# A nanobody against a molybdenum ABC transporter ATP-binding protein

The nanobody covered a patch near the target's C-terminus, where a strand ran through a hydrophobic loop into a helix with an acidic first turn. The target was the molybdenum ABC transporter ATP-binding protein from Alcaligenaceae. Nothing was measured at the bench: structures and binding effects alike were computed.

Target sequence: MKNKPLAVIVFEDDGNEAVMTMWNAVAAMKQRQLRVGGLLNKKDAAGGYIGEVICSVNDDREYTILVSRGAGASGCRLDSVALAESSEVPREALDQGVDVLVINKFGVAEAEGNGLLAEMTRAASEGVPVLAAVHQKYADAWRSYSGDLGVELFPMVEEVMAWLDAQLAED

Starting nanobody: EVQLVESGGGLVQPGGSLTLSCAASGFTISTYFLAWYRQAPGKKRELVAYISPSGNSDYMKSVKGRFTISRDNAKNSVYLQMNSLRAEDTAVYYCAAQNAATGSEYWGQGTLVTVSS

The two are predicted to dock like this:
Amino acid sequence: MKNKPLAVIVFEDDGNEAVMTMWNAVAAMKQRQLRVGGLLNKKDAAGGYIGEVICSVNDDREYTILVSRGAGASGCRLDSVALAESSEVPREALDQGVDVLVINKFGVAEAEGNGLLAEMTRAASEGVPVLAAVHQKYADAWRSYSGDLGVELFPMVEEVMAWLDAQLAED
Amino acid sequence: EVQLVESGGGLVQPGGSLTLSCAASGFTISTYFLAWYRQAPGKKRELVAYISPSGNSDYMKSVKGRFTISRDNAKNSVYLQMNSLRAEDTAVYYCAAQNAATGSEYWGQGTLVTVSS
Repeated sequence: MKNKPLAVIVFEDDGNEAVMTMWNAVAAMKQRQLRVGGLLNKKDAAGGYIGEVICSVNDDREYTILVSRGAGASGCRLDSVALAESSEVPREALDQGVDVLVINKFGVAEAEGNGLLAEMTRAASEGVPVLAAVHQKYADAWRSYSGDLGVELFPMVEEVMAWLDAQLAED
Repeated sequence: EVQLVESGGGLVQPGGSLTLSCAASGFTISTYFLAWYRQAPGKKRELVAYISPSGNSDYMKSVKGRFTISRDNAKNSVYLQMNSLRAEDTAVYYCAAQNAATGSEYWGQGTLVTVSS
């Protein structure tokens, strides 16, 4: 049996392909009657994804994690409070029992030891596989965090499901 | 001993073509995802193309339509056909193999491709 409970899809661009792959993987997991919990970036009406908003994969909860600086002004920043508040979703999923947890991204907050890192760590320690996305610029931080428990996947549902089957197999 | 060995690199003019080959030994590629990465001077290594055990493939945007990854399980090899080459494609190209179910990951030593104008 292979113990690699922390998996990421690595991306180098805007991440839309990675997010699409993760949503397609969630659909495949649900079709297989797996209990899936967690957060992914919200789909937009045009078939893309809204980077500012993460939502529960199971209900209508949403969290706006990028905000403007006021008055319609000059750019956006990470709302670390809203991101921290979103932790209730993966925490509740773990409390209720899930087969797999999805986390939208291992990003700057997680690389700095914050964000949703605690929920990822808890899931792994409880034997719940975790799937997230990571931009290449945080790949070194991810490797430092995950160590021997981590695996990096191509953005293909085929690889995600092969990984998950290996993690869920009984010894 | 496990090895991945790239070959086929060299000097080529813009608009030209090259085929890179990667031969695996010490393991059977049939259950592995296979990939080509490249690293240009002063840049981080980037994923160029990958192909699944079942033959599904994808590419980075800048090479889509110009590059084709393929696998030959009988020859235990993976290939990258590079057409319409540009100066920006100049890099050391690395072959990689991974199996997410076992966590195995192997890398080649690289082959240099130079596209000179």

Numbering is sequential along each chain and follows no antibody scheme. At the start, binder F33, A35, L47, Y50 and Q98 surrounded target F154, while binder S52 and S54 hydrogen-bonded to target E158. Each variant was built on the running best and compared with it.

## Variant 1: Y50->N

With Y50->N in CDR2, predicted affinity fell sharply. The tyrosine had lain against target F154, P155 and M156. Asparagine was probably too small and polar to cover that loop, and the variant could not be placed reliably.

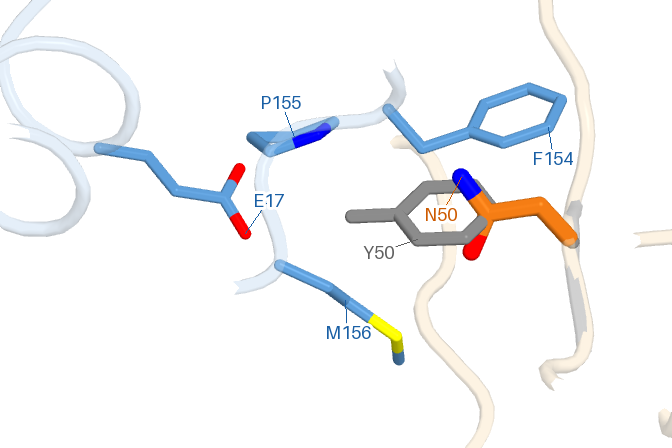
Y50->N laid onto the earlier pose, with the old side chain gray, the new one orange and target E17, F154, P155 and M156 blue. Here and below, any dashes link polar atoms that lie close in one sampled model; the text follows the consensus of the predictions, so the two can differ.

## Variant 2: E105->S

The CDR3 swap E105->S raised predicted affinity and was carried forward. Neither side chain touched the target consistently, although binder Y50 gained a hydrogen bond to the backbone of target P155. Shedding a negative charge may have helped against this acidic surface.

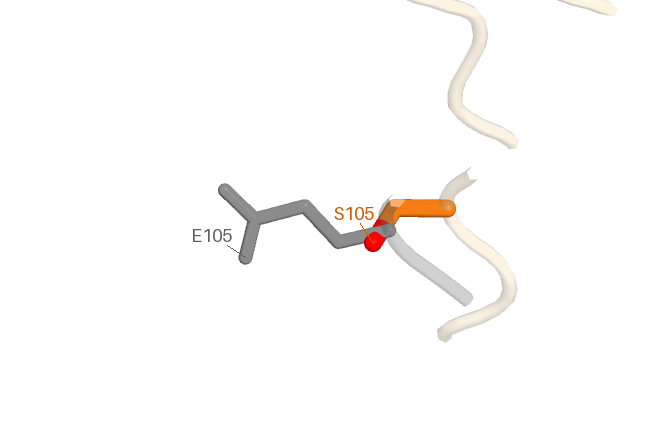
E105->S, with no target residue near enough to draw.

## Variant 3: F33->R

F33->R in CDR1 made the nanobody far less likely to bind, by the model. Phenylalanine had spanned target F154, M156, E158 and E159, whereas arginine gave no dependable complex. Despite the nearby acids, this spot seemed to need a nonpolar ring.

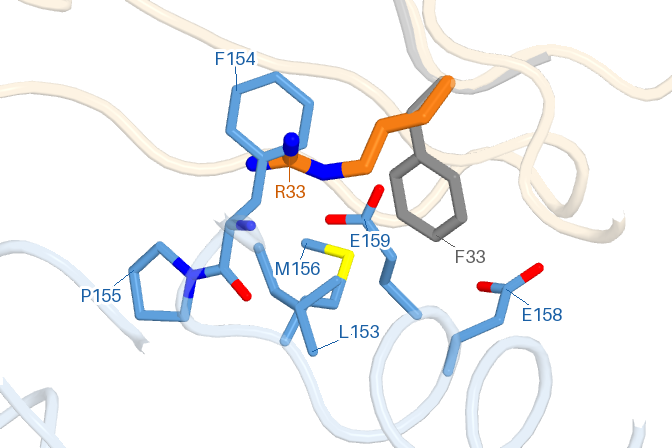
F33->R laid onto the earlier pose beside target F154, M156, E158 and E159.

## Variant 4: S57->A + Q98->R + A101->S

Predicted affinity was lower with S57->A + Q98->R + A101->S, and the set was dropped. In CDR3, R98 stayed against target F154 and formed a salt bridge with E159, but lacked glutamine's hydrogen bond to the E152 backbone. Binder positions 57 (CDR2) and 101 (CDR3) only grazed the target before and after, and Y50 lost its bond to target P155. No single swap could be blamed.

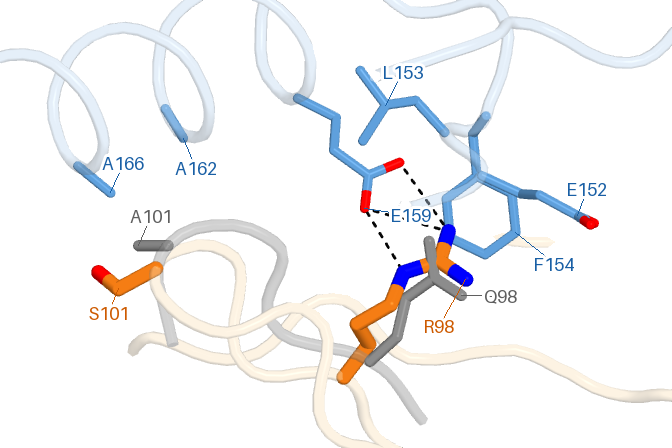
Q98->R and A101->S with target E152, F154, E159, A162 and A166.

## Variant 5: F33->Y + D58->N + Q98->R

Together, F33->Y + D58->N + Q98->R brought a steep fall in predicted affinity. They altered two binder residues touching target F154 and removed a CDR2 charge near target E17. Without a trustworthy pose, the cause could not be traced.

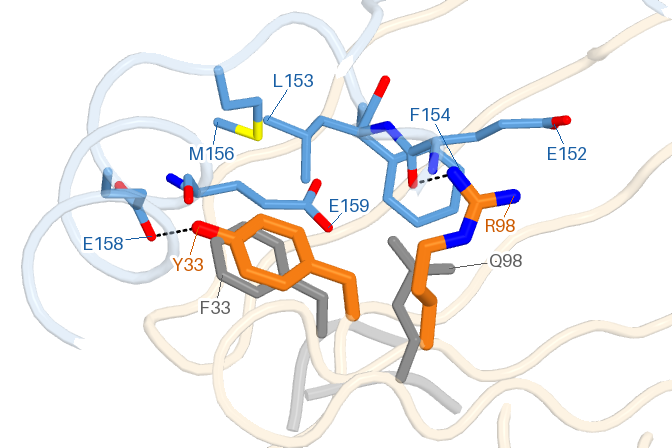
F33->Y and Q98->R near target E152, F154, M156 and E159.

## Variant 6: A100->V

Predicted affinity rose with A100->V in CDR3, giving a new running best. Alanine had reached only target E159; valine also met L153, A162 and W163. Its branched side chain probably filled part of a hydrophobic groove between strand and helix.

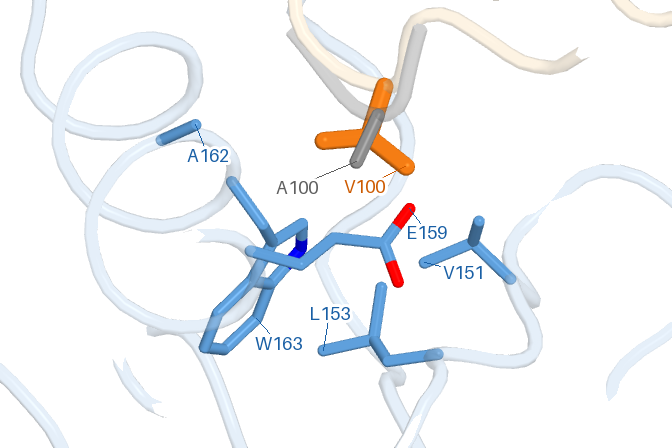
A100->V among target V151, L153, E159, A162 and W163.

## Variant 7: P53->H

P53->H in CDR2 lowered predicted affinity. Histidine hydrogen-bonded to target E158, which proline had only brushed, and binder K44 reached target Q136. However, binder S54 lost its backbone bond to E158, and binder Q98 came off target F154. Proline may have held the loop in a useful shape.

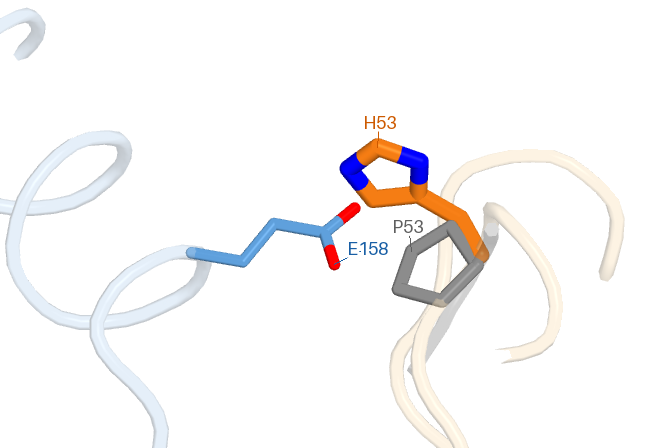
P53->H beside target E158.

## Variant 8: S52->D

By the model, S52->D left the nanobody much less likely to bind. This CDR2 serine had nestled against target M156 and E158 and hydrogen-bonded to the latter. Aspartate yielded no convincing pose, plausibly because it set one carboxylate against another.

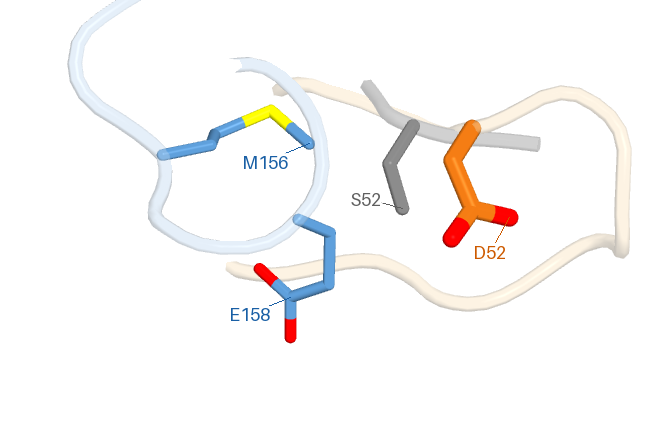
S52->D next to target M156 and E158.

## Variant 9: G103->A

G103->A in CDR3 left predicted affinity essentially unchanged and was not kept. Alanine touched target K4 where glycine had no lasting contact, but that apparently added little.

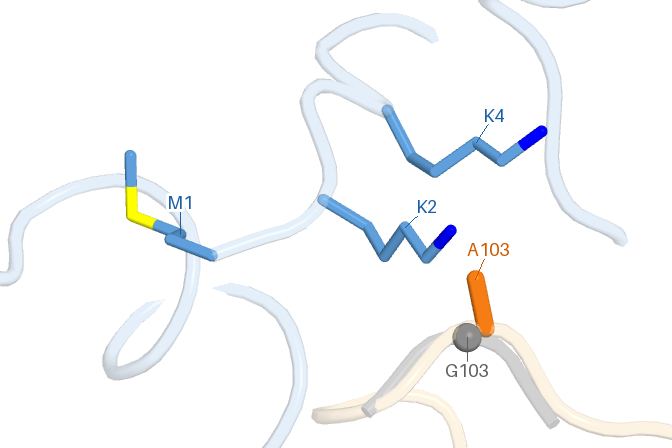
G103->A near target M1, K2 and K4.

## Variant 10: F33->Y

On its own, F33->Y gave lower predicted affinity. Tyrosine kept the ring's contacts and added a hydrogen bond to the backbone of target E159, while binder S54 lost its backbone bond to target E158. Accommodating the hydroxyl may have cost more than the new bond returned.

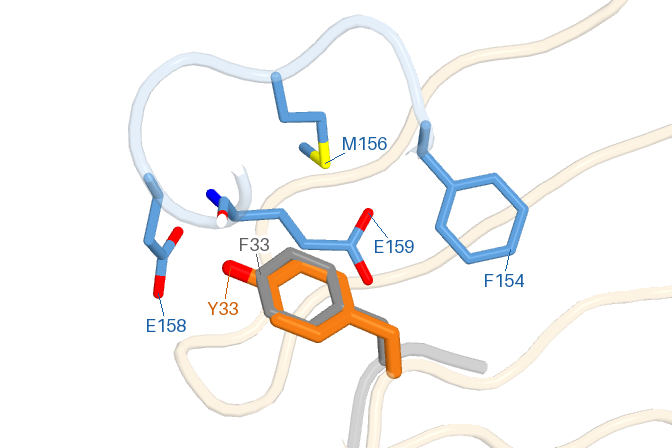
F33->Y against target F154, M156, E158 and E159.

## Variant 11: V100->M

Predicted affinity fell with V100->M. Methionine kept valine's partners and added target V151, and binder F33, K44 and Y50 gained contacts too, but the backbone bond from binder S54 to target E158 disappeared. That loss, or the cost of ordering a flexible side chain, may have outweighed the gains.

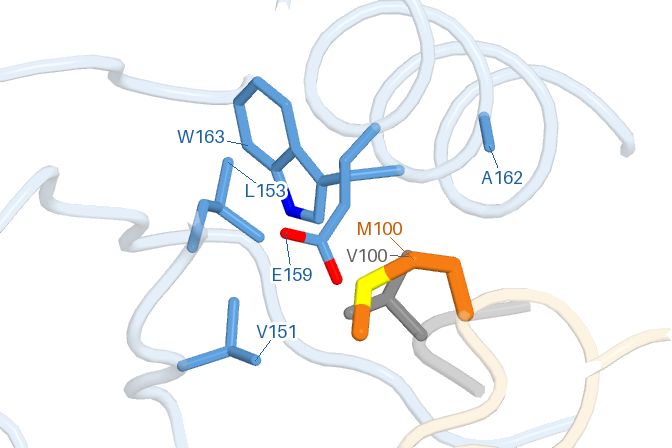
V100->M among target V151, L153, E159, A162 and W163.

## Variant 12: Q98->R

Q98->R alone raised predicted affinity and joined the running best. Arginine preserved the contact with target F154 and the bond to the E152 backbone, while turning the hydrogen bond with E159 into a salt bridge. Binder N56 also settled against target M156. Charge pairing probably paid off here because the backbone bond survived, unlike in variant 4, though the two designs also differed elsewhere.

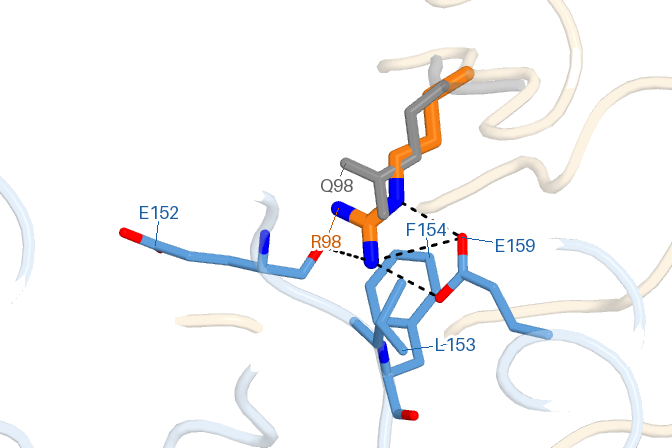
Q98->R with target E152, L153, F154 and E159.

## Variant 13: V100->S

After V100->S, predicted affinity was far lower. Serine touched only target E159, giving up L153, A162 and W163, and binder S52 replaced N56 against target M156. A small polar side chain presumably left the hydrophobic groove unfilled.

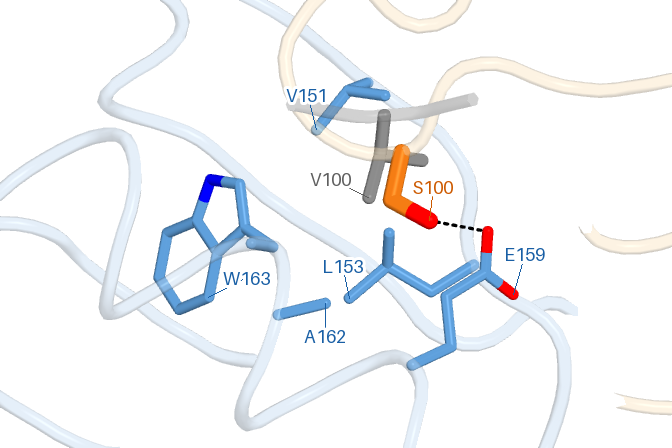
V100->S with target L153, E159, A162 and W163.

## Variant 14: F33->Y

With R98 now in the binder, F33->Y sent predicted affinity down sharply. Phenylalanine had still covered target F154, M156, E158 and E159, but tyrosine produced no reliable pose. Variant 5 also paired Y33 with R98, so the two may have competed for room around target E159.

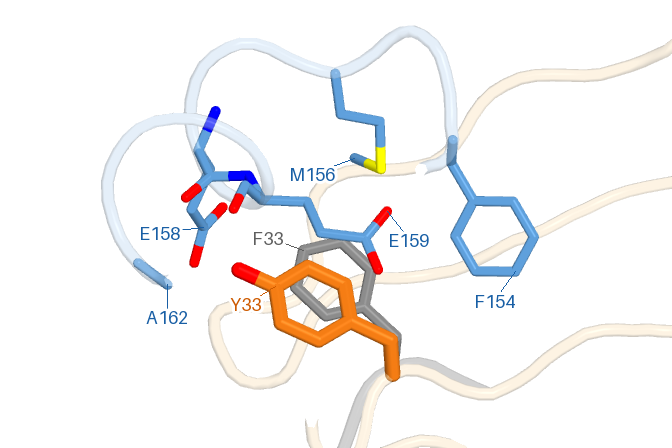
F33->Y near target F154, M156, E158, E159 and A162.

## Variant 15: S54->R + D58->G + V100->W

Predicted affinity was higher with S54->R + D58->G + V100->W, and all three were carried forward. Tryptophan retained valine's contacts, extended to target M1, V151 and A166, and hydrogen-bonded to E159. In CDR2, R54 rested on target E158 without serine's hydrogen bonds, and G58 removed the acid near target E17.

Binder K44 gained a salt bridge to target D140, though close to the like charge of R143. Binder F33 reached target A162, and binder N56 left target M156. A fuller groove and less repulsion between acids were both plausible reasons, but none of the swaps was tested alone.

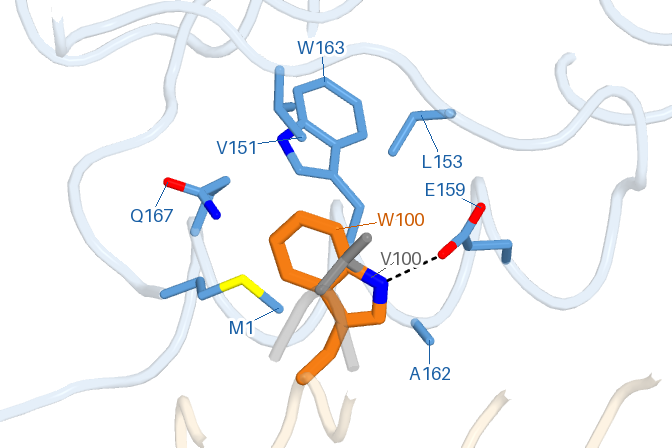
V100->W among target M1, V151, L153, E159, A162 and W163.

## Variant 16: Y50->V + N56->Q + G103->A

The model made Y50->V + N56->Q + G103->A less likely to bind. Valine kept target F154 and M156 but lost P155, and glutamine lost asparagine's hydrogen bond to target E158. Binder position 103 still only skimmed target M1, while W100 picked up target K4. The CDR2 losses were the likelier cause, though the swaps could not be separated.

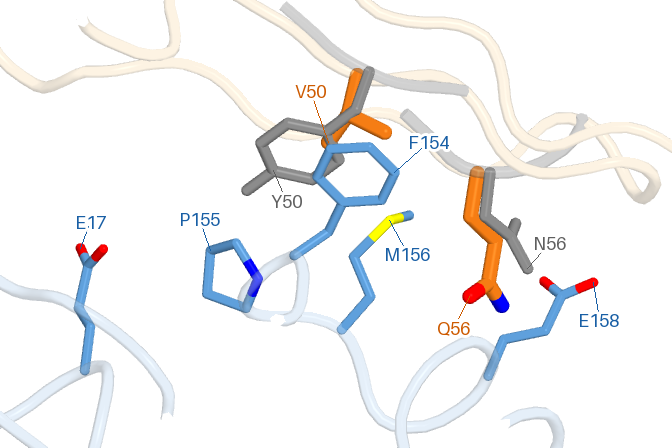
Y50->V and N56->Q with target F154, P155, M156 and E158.

## The final design and what the target wants

Variant 15 was the overall best, with far higher predicted affinity than the start and a confidently modelled interface. It carried S54->R + D58->G + Q98->R + A100->W + E105->S.

Final nanobody: EVQLVESGGGLVQPGGSLTLSCAASGFTISTYFLAWYRQAPGKKRELVAYISPRGNSGYMKSVKGRFTISRDNAKNSVYLQMNSLRAEDTAVYYCAARNWATGSSYWGQGTLVTVSS

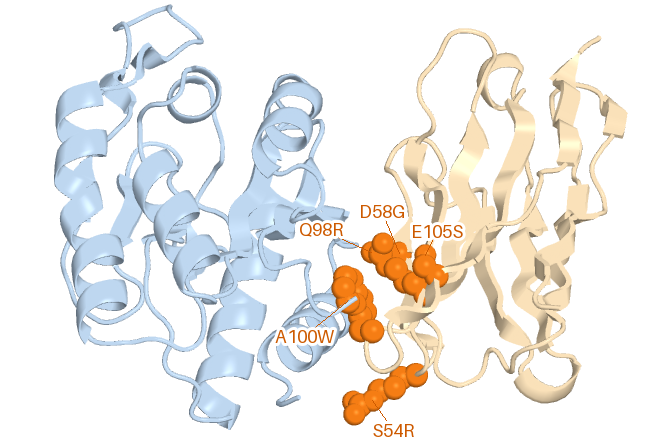
The final complex, with the target pale blue, the binder pale orange and side chains that differ from the start as orange spheres.

The predictions favored aromatic cover for the target's F154 to M156 loop: phenylalanine at binder position 33 and tyrosine at 50, supported by A35 and L47. Position 100 needed a hydrophobic side chain for the groove by target L153 and W163. Valine beat alanine, serine and methionine there, and tryptophan did well as part of a combination.

Around that core, the predictions favored partners for the target's acids, with binder R98 at target E159 and the neutral donors S52 and N56 at target E158. They also favored removing the binder's acid at 105, and possibly at 58. The swaps to avoid were arginine or tyrosine at 33, asparagine at 50, aspartate at 52 and histidine at 53. An added contact often failed to raise predicted affinity when an existing hydrogen bond was lost with it.